The binder covers a largely hydrophobic, helical face of a DinB-like domain-containing protein from Cytophagales, along with the loops and short stretch of strand that border it. The binder is an antibody Fv.

Target sequence: MTTELITQLWQFNQGAASGAIRKLTPENFRNRLTPETASAGFVALHSAEIMHRLATMLFGRELGIELQAVGGVSDDGKLLDLAAVKQLVEDSYAMIADHIQQTSDTQWAERVQSPFGEVSRLQLLTFLMHHNSYHAGQIAQAIKKGKEFAL

Starting design: VH: QVHLVQSGAEVKEPGSSVTVSCKASGGDFYMYAYSWVRQAPGQGLEWMGGIFPALGTATSAQRFQGRVTFTADESTTTVYMDLSSLRSDDTAVYYCAREYDPREDQFHPFDMLGFGSWGQGTLVTVSS VL: EIVMTQSPATLSLSSGERATLSCRASRSVKSKLAWYQQKPGQAPRLLIYDASSRATGFSARFAGSGSGTEFTLTISSLQSEDSAIYYCQQFYDQQPLTFGQGTKVEIK

Here is the predicted structure of the unmutated complex.
């Protein structure tokens, strides 16, 4: 019951973000709102990588990718492979969905470690859903109102 | 840019408790970590612990466990430190600080880079 | 706990000289190191984050470097307003987050 509801919420989170990700093109994925902010493509990569980072805390998963857009890393305009970024986003959503389906109802209230102390697995997943939506909004605005800058 | 304003100086007796408040304004409150750092007269800086308001989670340095509590009030955008069983060596300036986010874009959750905004400090004097 | 050790305790230099401050960690903190400037009667002010990235409001005269266990803060042309105590802090391990004991920089 609990896991079934959480699966539906995760599917909505993915569906809500998909519009912004699908709108990424070779012409716009380097768009930024300002020279100092990250490009739409880099924000998409960051979102996928944070899903993998938080899966280590949520589910005990080994980090299976190299993190290129997490932490204090600046988007310096290095070339991204847009097709690879889009694929990583899809694979990341699928990876979390698979872990959700393997999680029993009682495990959602269990506490996991975070850098700021123990938190319930459900609260941390909810935080990840927020993070995905927050960055989907940034991507959409960069596409709509942004442009490419010389760096 | 977030601005942090702390409650005023306090003089306390040994064995009592103190609450220091830290009100945030002009920036994002909820999705950032807040820490408390103290400085005894003529001494260096000591991290005491902190709170992440969005998750309601707090951690404290081991030497303060059992004596310190961190809380947050979302409605007033205020964080609190409660320190109990005060001793003369708790005399210090107590600072609150919010984690640094160079672009205010929440691009590095759980990866603190530093303490970017600091309150003015609150002197707590524990009489001998 | 990760112990952060700063040297020298005091650095007395003339205006225009190059100041070099060291910070050593007892275990690797990778790049998770910040530097702060604190003037008398003021809160600390973030100067460097992630070992080498300069915080807003500090000139290019301030440069951080290092990784792992050895870190350096350099002030390329010391000015009178740079007189302060400088602290390093590691953000690698929250059990607890630790500061160095500080280096006082004085202008002769």
């Amino acid at each position: 019951m609990t896991t079934e509801l959480i699966t539906q919420l995760w599917q909505f989170n993915q569906g809500a973000a998909s519009g912004a990700i699908r709108k990424l093109t070779p012409e716009n994925f380097r768009n930024r709102l300002t020279p100092e902010t990250a490009s739409a493509g880099f924000v998409a990569l960051h979102s996928a990588e944070i899903m993998h980072r938080l899966a280590t805390m949520l589910f005990g998963r080994e980090l299976g990718i190299e993190l290129q857009a997490v932490g204090g890393v600046s988007d310096d305009g290095k070339l991204l492979d847009l097709a690879a970024v889009k694929q990583l986003v899809e694979d990341s959503y699928a990876m979390i969905a698979d872990h959700i389906q393997q999680t029993s109802d009682t495990q959602w209230a269990e506490r996991v470690q975070s850098p700021f102390g123990e938190v319930s697995r459900l609260q941390l997943l909810t935080f990840l859903m927020h993070h995905n939506s927050y960055h989907a909004g940034q991507i959409a605005q960069a596409i709509k109102k942004g442009k490419e800058f010389a760096l | 840019q977030v601005h942090l304003v702390q409650s005023g100086a306090e003089v306390k007796e040994p064995g009592s408790s103190v609450t220091v408040s830290c009100k945030a304004s002009g920036g994002d409150f909820y999705m950032y970590a807040y820490s408390w750092v103290r400085q005894a007269p003529g001494q260096g800086l000591e991290w005491m612990g902190g709170i992440f308001p969005a998750l309601g989670t707090a951690t404290s340095a081991q030497r303060f466990q059992g004596r310190v509590t961190f809380t947050a009030d979302e409605s007033t955008t205020t964080v609190y430190m409660d320190l109990s069983s005060l001793r003369s060596d708790d005399t210090a300036v107590y600072y609150c600080a919010r984690e640094y986010d160079p672009r205010e874009d929440q691009f590095h959750p759980f990866d603190m880079l530093g303490f970017g905004s600091w309150g003015q400090g609150t002197l707590v004097t524990v009489s001998s | 706990e990760i112990v952060m050790t700063q040297s020298p305790a005091t650095l007395s230099l003339s205006s225009g000289e190059r100041a070099t401050l060291s910070c050593r960690a007892s275990r690797s903190v990778k790049s998770k190191l910040a530097w702060y400037q604190q003037k008398p009667g003021q809160a600390p002010r973030l100067l460097i984050y992630d070992a080498s990235s300069r915080a807003t409001g500090f000139s290019a005269r301030f440069a951080g470097s290092g990784s792992g266990t050895e870190f350096t803060l350099t002030i390329s042309s010391l000015q009178s307003e740079d007189s302060a105590i400088y602290y390093c802090q590691q953000f690698y391990d929250q059990q607890p987050l630790t500061f160095g004991q500080g280096t006082k920089v004085e202008i002769k």

Nothing here is measured, and every structure and outcome is a computed prediction. Numbering runs sequentially along each chain rather than by an antibody scheme. Binder residues and mutations are marked heavy or light, and all other residues belong to the target. The starting design serves as the current lead until a trial improves on it.

## Trial 1

Heavy Y30I, T57V, F107H and L113K together are likely a large setback. In the current lead, heavy Thr57 in CDR-H2 hydrogen-bonds to the Phe116 backbone. In CDR-H3, heavy Phe107 sits against Ala38, Phe42, Val43, His46 and His135, and heavy Leu113 against Gly72. Heavy Tyr30 has no stable contact. The variant cannot be placed reliably on the target, so the cause is unresolved.

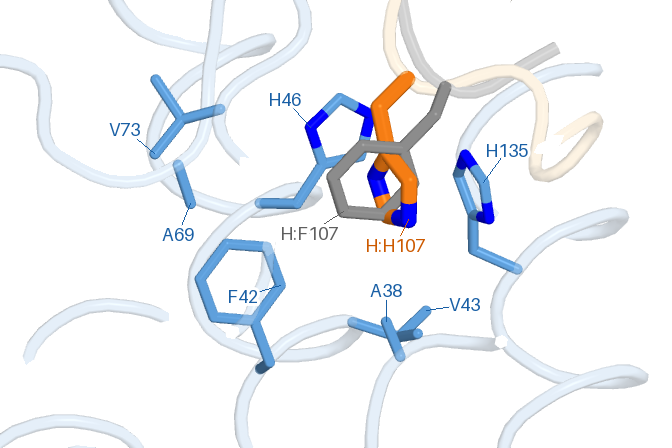
Heavy F107H near target Phe42, Val43, His46 and His135, with the old side chain gray, the new one orange and target residues blue. Dashes in these pictures mark polar contacts in a single prediction; the text counts only contacts that most of the models share.

## Trial 2

If heavy E104D and H108F are introduced, predicted binding stays about the same. Heavy His108 only grazes Gly71, whereas the phenylalanine reaches Ile50, Arg53, Leu54 and Phe127, a mostly nonpolar patch suited to its ring. Heavy Phe107 lets go of His46, however, which may cancel the gain. Shortening heavy Glu104 removes a faint contact with Tyr134.

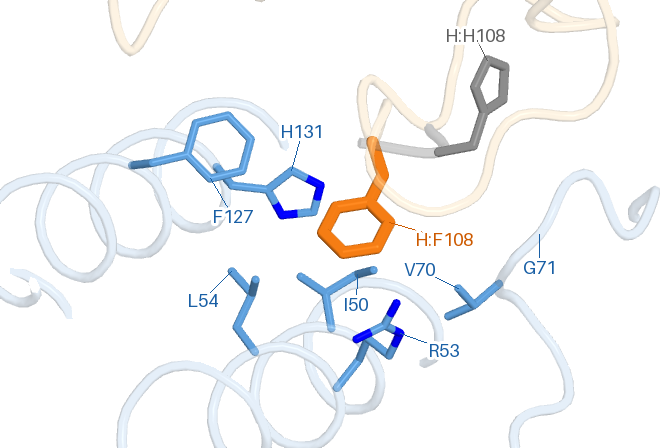
Heavy H108F with target Ile50, Arg53, Leu54 and Phe127.

## Trial 3

What heavy L55Q, P109T, D111E and M112W produce in the model is much weaker binding. Heavy Gln55 keeps Val119 and Phe127 but loses the leucine's packing and backbone hydrogen bond with Gln123. Heavy Thr109 leaves the proline's site at Ile50, Phe127 and His131 for Phe116. Heavy Glu111 trades the Arg53 salt bridge for a bond to the Gly71 backbone, and heavy Trp112 merely brushes Pro115. The losses are too scattered to single one out.

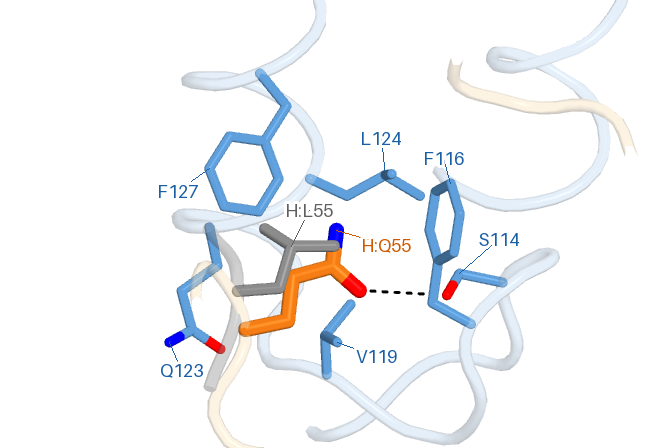
Heavy L55Q with target Val119, Gln123 and Phe127.

## Trial 4

The thing to know about heavy A33V, T57V and F107Y with light Q94L is that they leave the predicted interaction about where it was. Heavy Val33 and Val57 both stay against Phe116, though valine lacks the hydroxyl for threonine's hydrogen bond. Heavy Tyr107 turns to Tyr134 while keeping its backbone bond to His46, and light Leu94 makes firmer contact with Pro115. New nonpolar packing may offset what is lost.

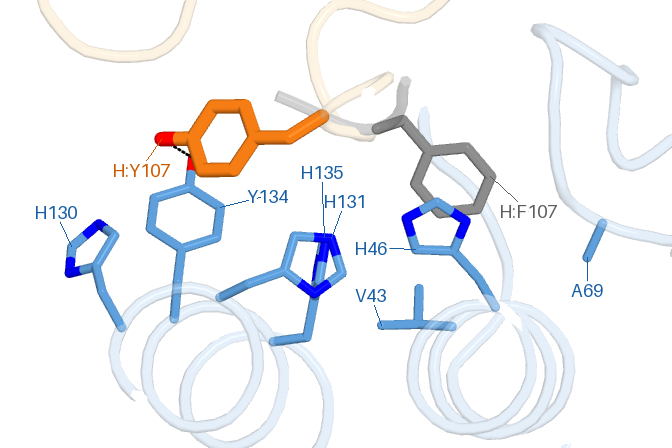
Heavy F107Y with target Val43, His46, Tyr134 and His135.

## Trial 5

Heavy L55D with A58D is likely a severe setback. No dependable complex emerges. In the current lead, heavy Leu55 rests on Val119, Gln123 and Phe127, and heavy Ala58 pairs backbone to backbone with Phe116. Burying carboxylates against this oily surface would plausibly be costly, since they must shed water with little to bond to in return.

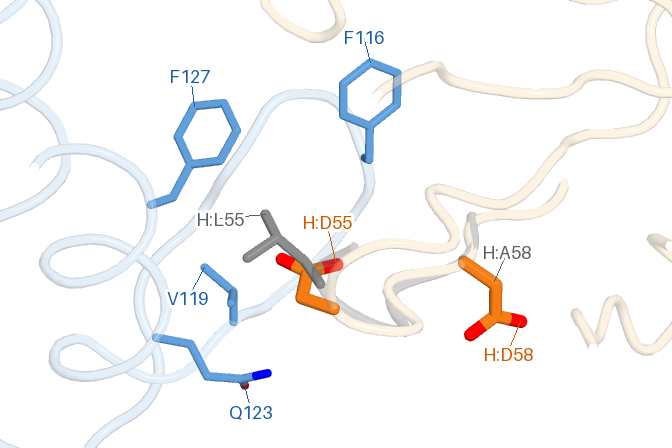
Heavy L55D and A58D laid onto the earlier pose, beside target Phe116, Val119, Gln123 and Phe127.

## Trial 6

With heavy L55Y, E104D, P109I and F110Y introduced, binding is expected to weaken sharply. The binder shifts position. Heavy Phe110 had filled a pocket of Leu54, Pro115, Phe116, Leu124 and Phe127, but the tyrosine keeps only the two aromatic partners, adding His131 and a hydrogen bond to His130. Heavy Ile109 moves to Tyr134, heavy Tyr55 retains only Phe127, and heavy Asp104 has no lasting contact. Heavy Met31 and Phe52 also lose Phe127, suggesting a general loosening.

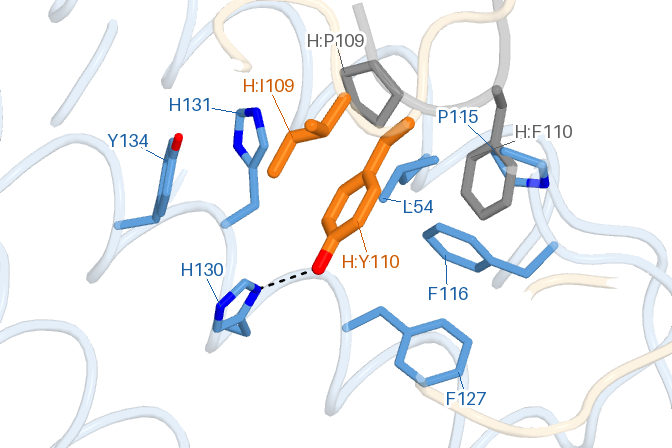
Heavy F110Y and P109I with target Leu54, Phe116, Phe127, His130 and Tyr134.

## Trial 7

Heavy F110Y and D111E produce far weaker predicted binding. Heavy Glu111 preserves the Arg53 salt bridge, but heavy Tyr110 lies only against Ile50 and Leu54, away from most of the pocket. The binder's backbone bonds to Gln123, Phe116 and His46 disappear too. The displaced ring is a plausible cause, though either mutation could be displacing it.

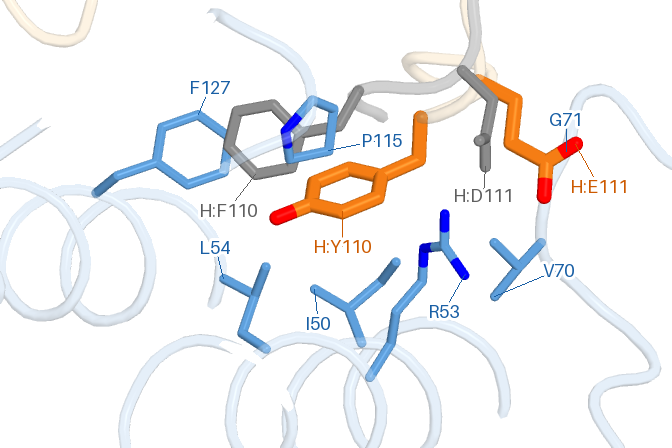
Heavy F110Y and D111E with target Ile50, Arg53 and Leu54, the old binder laid onto the new pose.

## Trial 8

The thing to know about heavy A58G, P109N and M112K with light D50S is that they weaken the modelled interaction. The flexible heavy Gly58 loses the backbone pairing with Phe116, and the polar heavy Asn109 only skims the target where proline fitted closely. A new bond from heavy Lys112 to the Pro115 backbone apparently fails to compensate. Light position 50 is marginal before and after.

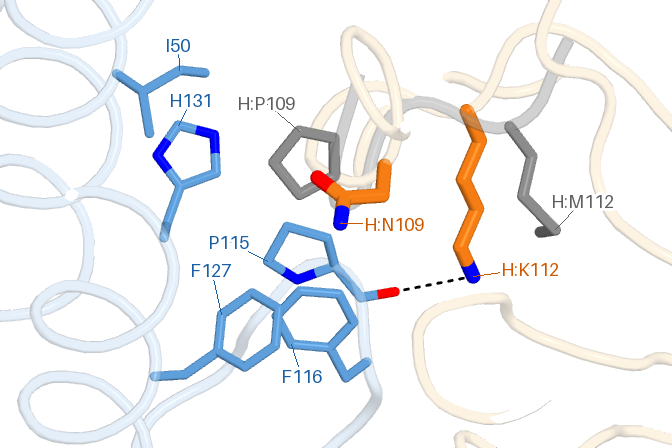
Heavy P109N and M112K with target Ile50, Pro115, Phe116 and Phe127.

## Trial 9

Heavy E104D, D105G, Q106L and H108F are likely an improvement. The pose shifts, and heavy Leu106 settles onto Ala38, Phe42, Val43 and His46, where the glutamine had met Tyr134. It takes over this mostly nonpolar site from heavy Phe107, which disengages. Heavy Phe108 again covers Ile50, Leu54 and Phe127, while heavy Asp104 and Gly105 touch only lightly.

Heavy E104D and H108F were neutral as a pair in trial 2, so adding heavy D105G and Q106L makes the difference, perhaps because glycine lets the loop turn and seat the leucine. All four mutations carry forward in the current lead.

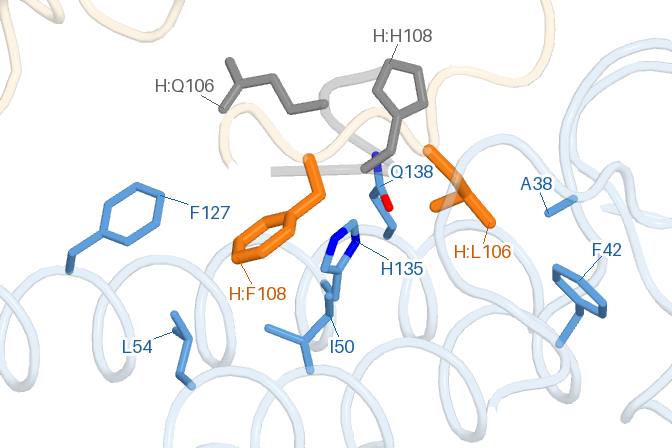
Heavy Q106L and H108F with target Ala38, Phe42, Ile50, Leu54 and Phe127, the old binder laid onto the new pose.

## Trial 10

If heavy P109E and light Y49R are introduced, binding is predicted to weaken. Heavy Glu109 abandons the proline's contact with Phe127 for Val70 and the backbone of Gly71 and Gly72, as a charge avoiding a nonpolar surface might. The binder moves, and heavy Ala58 loses its pairing with Phe116. Light Arg49, in the framework, gives up the tyrosine's faint touch on Gly72.

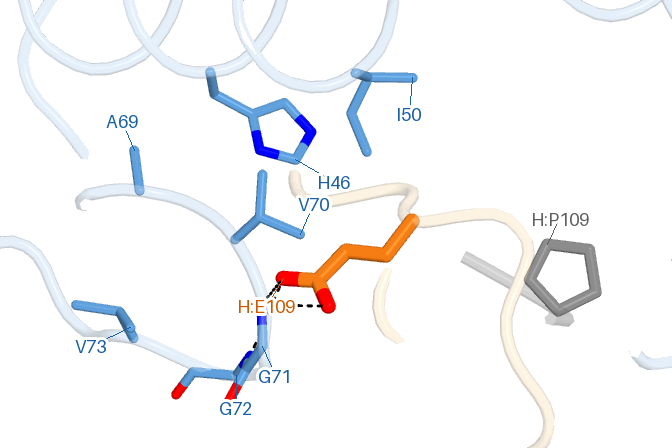
Heavy P109E with target Val70, Gly71 and Gly72, the old binder laid onto the new pose.

## Trial 11

What heavy F107H and G116D produce is tighter computed binding. Direct contacts do not explain it, as heavy His107 only brushes His131 and His135 and heavy Asp116 has no stable partner. Elsewhere, heavy Asp104 and Gly105 gain backbone hydrogen bonds to Ala38 and Gln138, and heavy Phe110 gains Phe127, so CDR-H3 may be better seated. Heavy F107H also appeared in trial 1, but there it replaced a ring that was still engaged. Both mutations join the current lead.

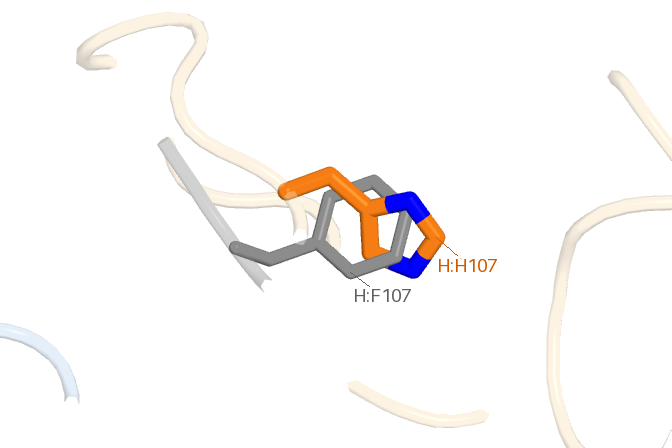
Heavy F107H, with no target residue close enough to be drawn.

## Trial 12

The thing to know about heavy F52D with D104F is that it greatly weakens the predicted interaction. The model finds no convincing placement. In the current lead, heavy Phe52 bridges Phe116 and Phe127, an aromatic setting that a carboxylate probably suits poorly. A bulky ring replacing heavy Asp104 could also disturb the backbone bond to Ala38.

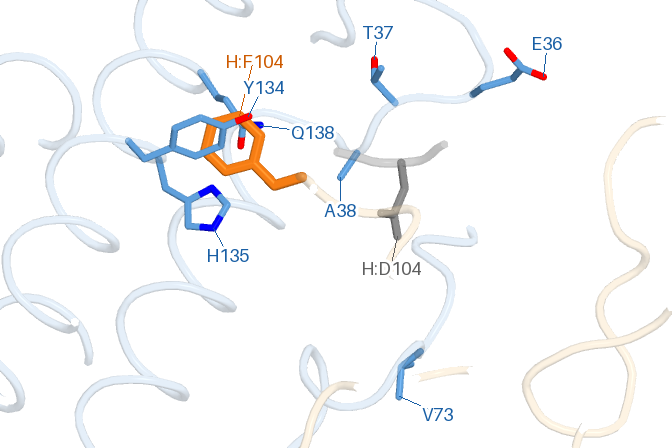
Heavy D104F laid onto the earlier pose, near target Glu36, Thr37 and Ala38.

## Trial 13

Heavy D104A with F110A is likely a major setback. Heavy Phe110 is enclosed by Leu54, Met57, Ser114, Pro115, Phe116, Leu124 and Phe127, while alanine just grazes Arg53, Met57 and Pro115. Heavy Ala104 loses the Ala38 bond, the binder shifts, and CDR-H2 comes off Val119. The emptied pocket is the likeliest explanation, though the mutations are not separated.

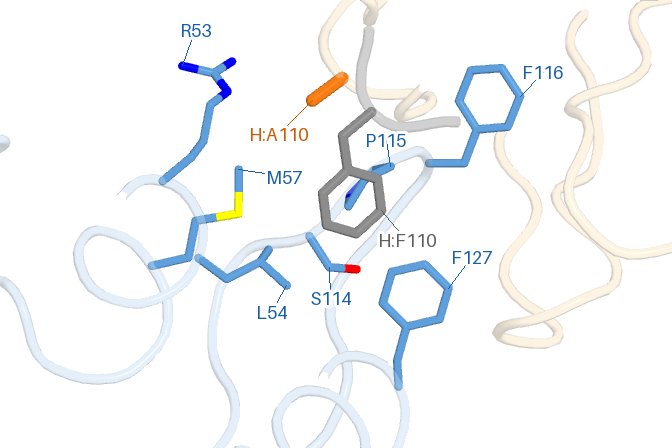
Heavy F110A with target Leu54, Met57, Pro115, Phe116 and Phe127.

## Trial 14

If heavy R103G and F110Y are introduced, binding is expected to improve. Heavy Gly103 gives up the arginine's salt bridge to Glu36, and heavy Tyr110 keeps all the phenylalanine's pocket contacts. Heavy Leu55 gains Phe127 and heavy Phe108 gains His131. Tyrosine sat differently in trials 6 and 7, so its fit seems to depend on the surrounding loop, which glycine may relax. Neither mutation can be credited alone, and both enter the current lead.

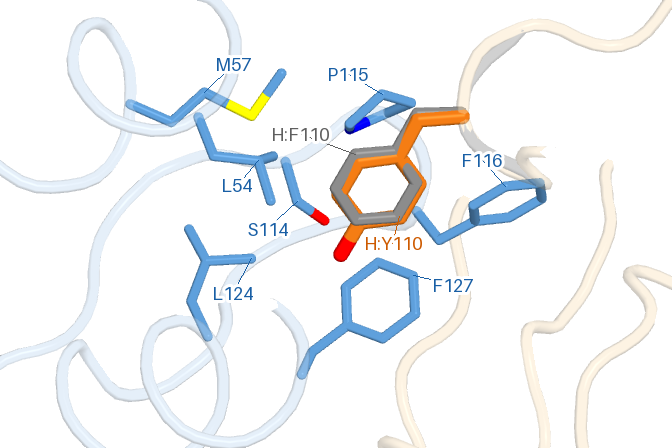
Heavy F110Y with target Leu54, Met57, Pro115, Phe116, Leu124 and Phe127.

## Trial 15

Heavy G105D and light K32G produce weaker binding in the model. Heavy Asp105 keeps the backbone bond to Gln138 and adds contact with Thr37. Light Gly32, in CDR-L1, has no side chain to replace the lysine's hydrogen bond to the Gly71 backbone. Heavy Tyr110 also loses Phe127, and light Gln94 its bond to Pro115, which may outweigh the contacts gained.

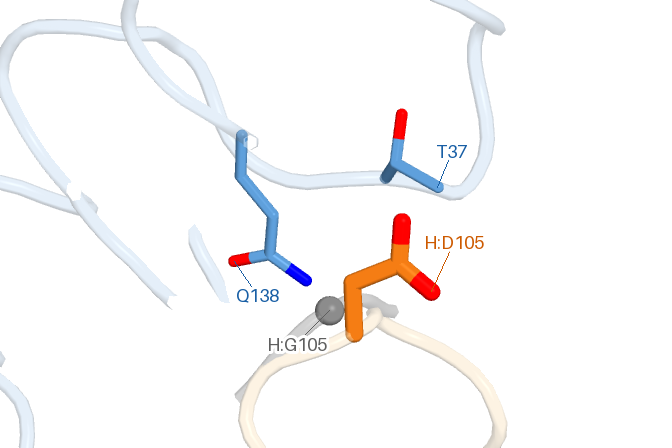
Heavy G105D with target Thr37 and Gln138.

## Trial 16

The thing to know about heavy A58S with light D50S is that it leaves the predicted interaction essentially alone. Heavy Ser58 keeps the Phe116 pairing, as a small side chain can when the bond runs through backbone. Light Ser50 stays at the fringe of Gly71 and Gly72. Light Lys32 loses its bond to Gly71, suggesting that this loss alone does not explain trial 15.

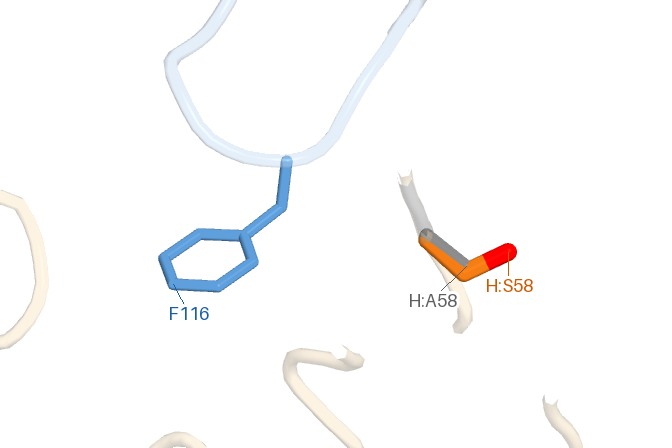
Heavy A58S with target Phe116.

## Trial 17

Heavy G103A with D104N is likely a setback. Heavy Ala103 skims Glu36 and Thr37 as glycine did, but heavy Asn104 loses the backbone bond to Ala38. Heavy Gly105 releases Gln138, and heavy Tyr110 releases Phe127. These small chemical changes may alter the loop's preferred shape.

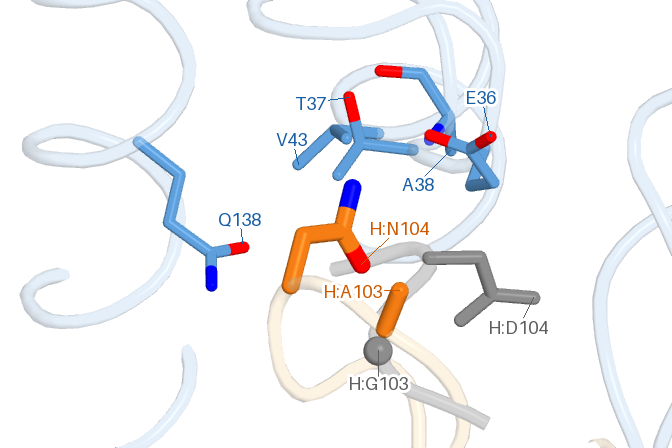
Heavy D104N and G103A with target Thr37, Ala38 and Gln138, the old binder laid onto the new pose.

## What the target wants

The best design is that of trial 14, which has a confidently modelled interface and is predicted to bind far better than the start. It carries heavy R103G, E104D, D105G, Q106L, F107H, H108F, F110Y and G116D, all in CDR-H3.

Final design: VH: QVHLVQSGAEVKEPGSSVTVSCKASGGDFYMYAYSWVRQAPGQGLEWMGGIFPALGTATSAQRFQGRVTFTADESTTTVYMDLSSLRSDDTAVYYCAREYDPGDGLHFPYDMLGFDSWGQGTLVTVSS VL: EIVMTQSPATLSLSSGERATLSCRASRSVKSKLAWYQQKPGQAPRLLIYDASSRATGFSARFAGSGSGTEFTLTISSLQSEDSAIYYCQQFYDQQPLTFGQGTKVEIK

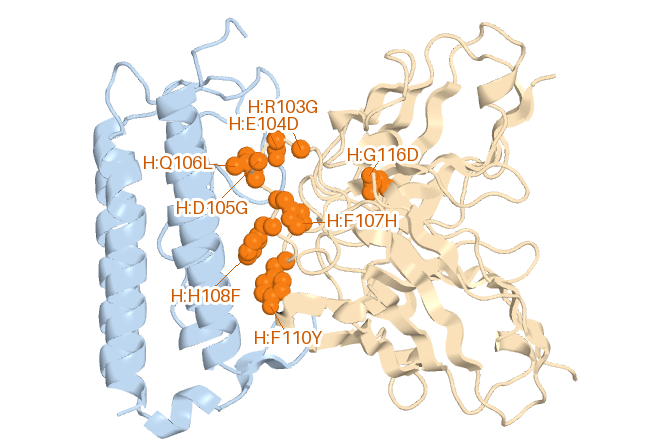
The final complex, with the target pale blue, the binder pale orange and side chains that differ from the start shown as orange spheres.

The predictions favor nonpolar and aromatic cover around Phe116 and Phe127. Heavy Phe52 and Leu55 supply it from CDR-H2, and heavy Phe108 and Pro109 from CDR-H3. Heavy position 110 needs an aromatic ring in the pocket between Leu54 and Phe116, with tyrosine fitting well only in the remodelled loop. Heavy Leu106 covers Phe42 and Val43, leaving heavy position 107 free to be polar.

Around this core, the models favor a small residue, alanine or serine, at heavy position 58 to pair with the Phe116 backbone. Heavy Gly103, Asp104 and Gly105 form a stretch whose backbone bonds to Ala38 and Gln138, and heavy Asp111 meets Arg53.

The predictions argue against acidic residues on the hydrophobic face and against shrinking heavy position 110. Every variant that replaces heavy Leu55, Pro109 or the acquired Asp104 also fares worse, though always alongside other mutations, so these are cautions rather than isolated effects.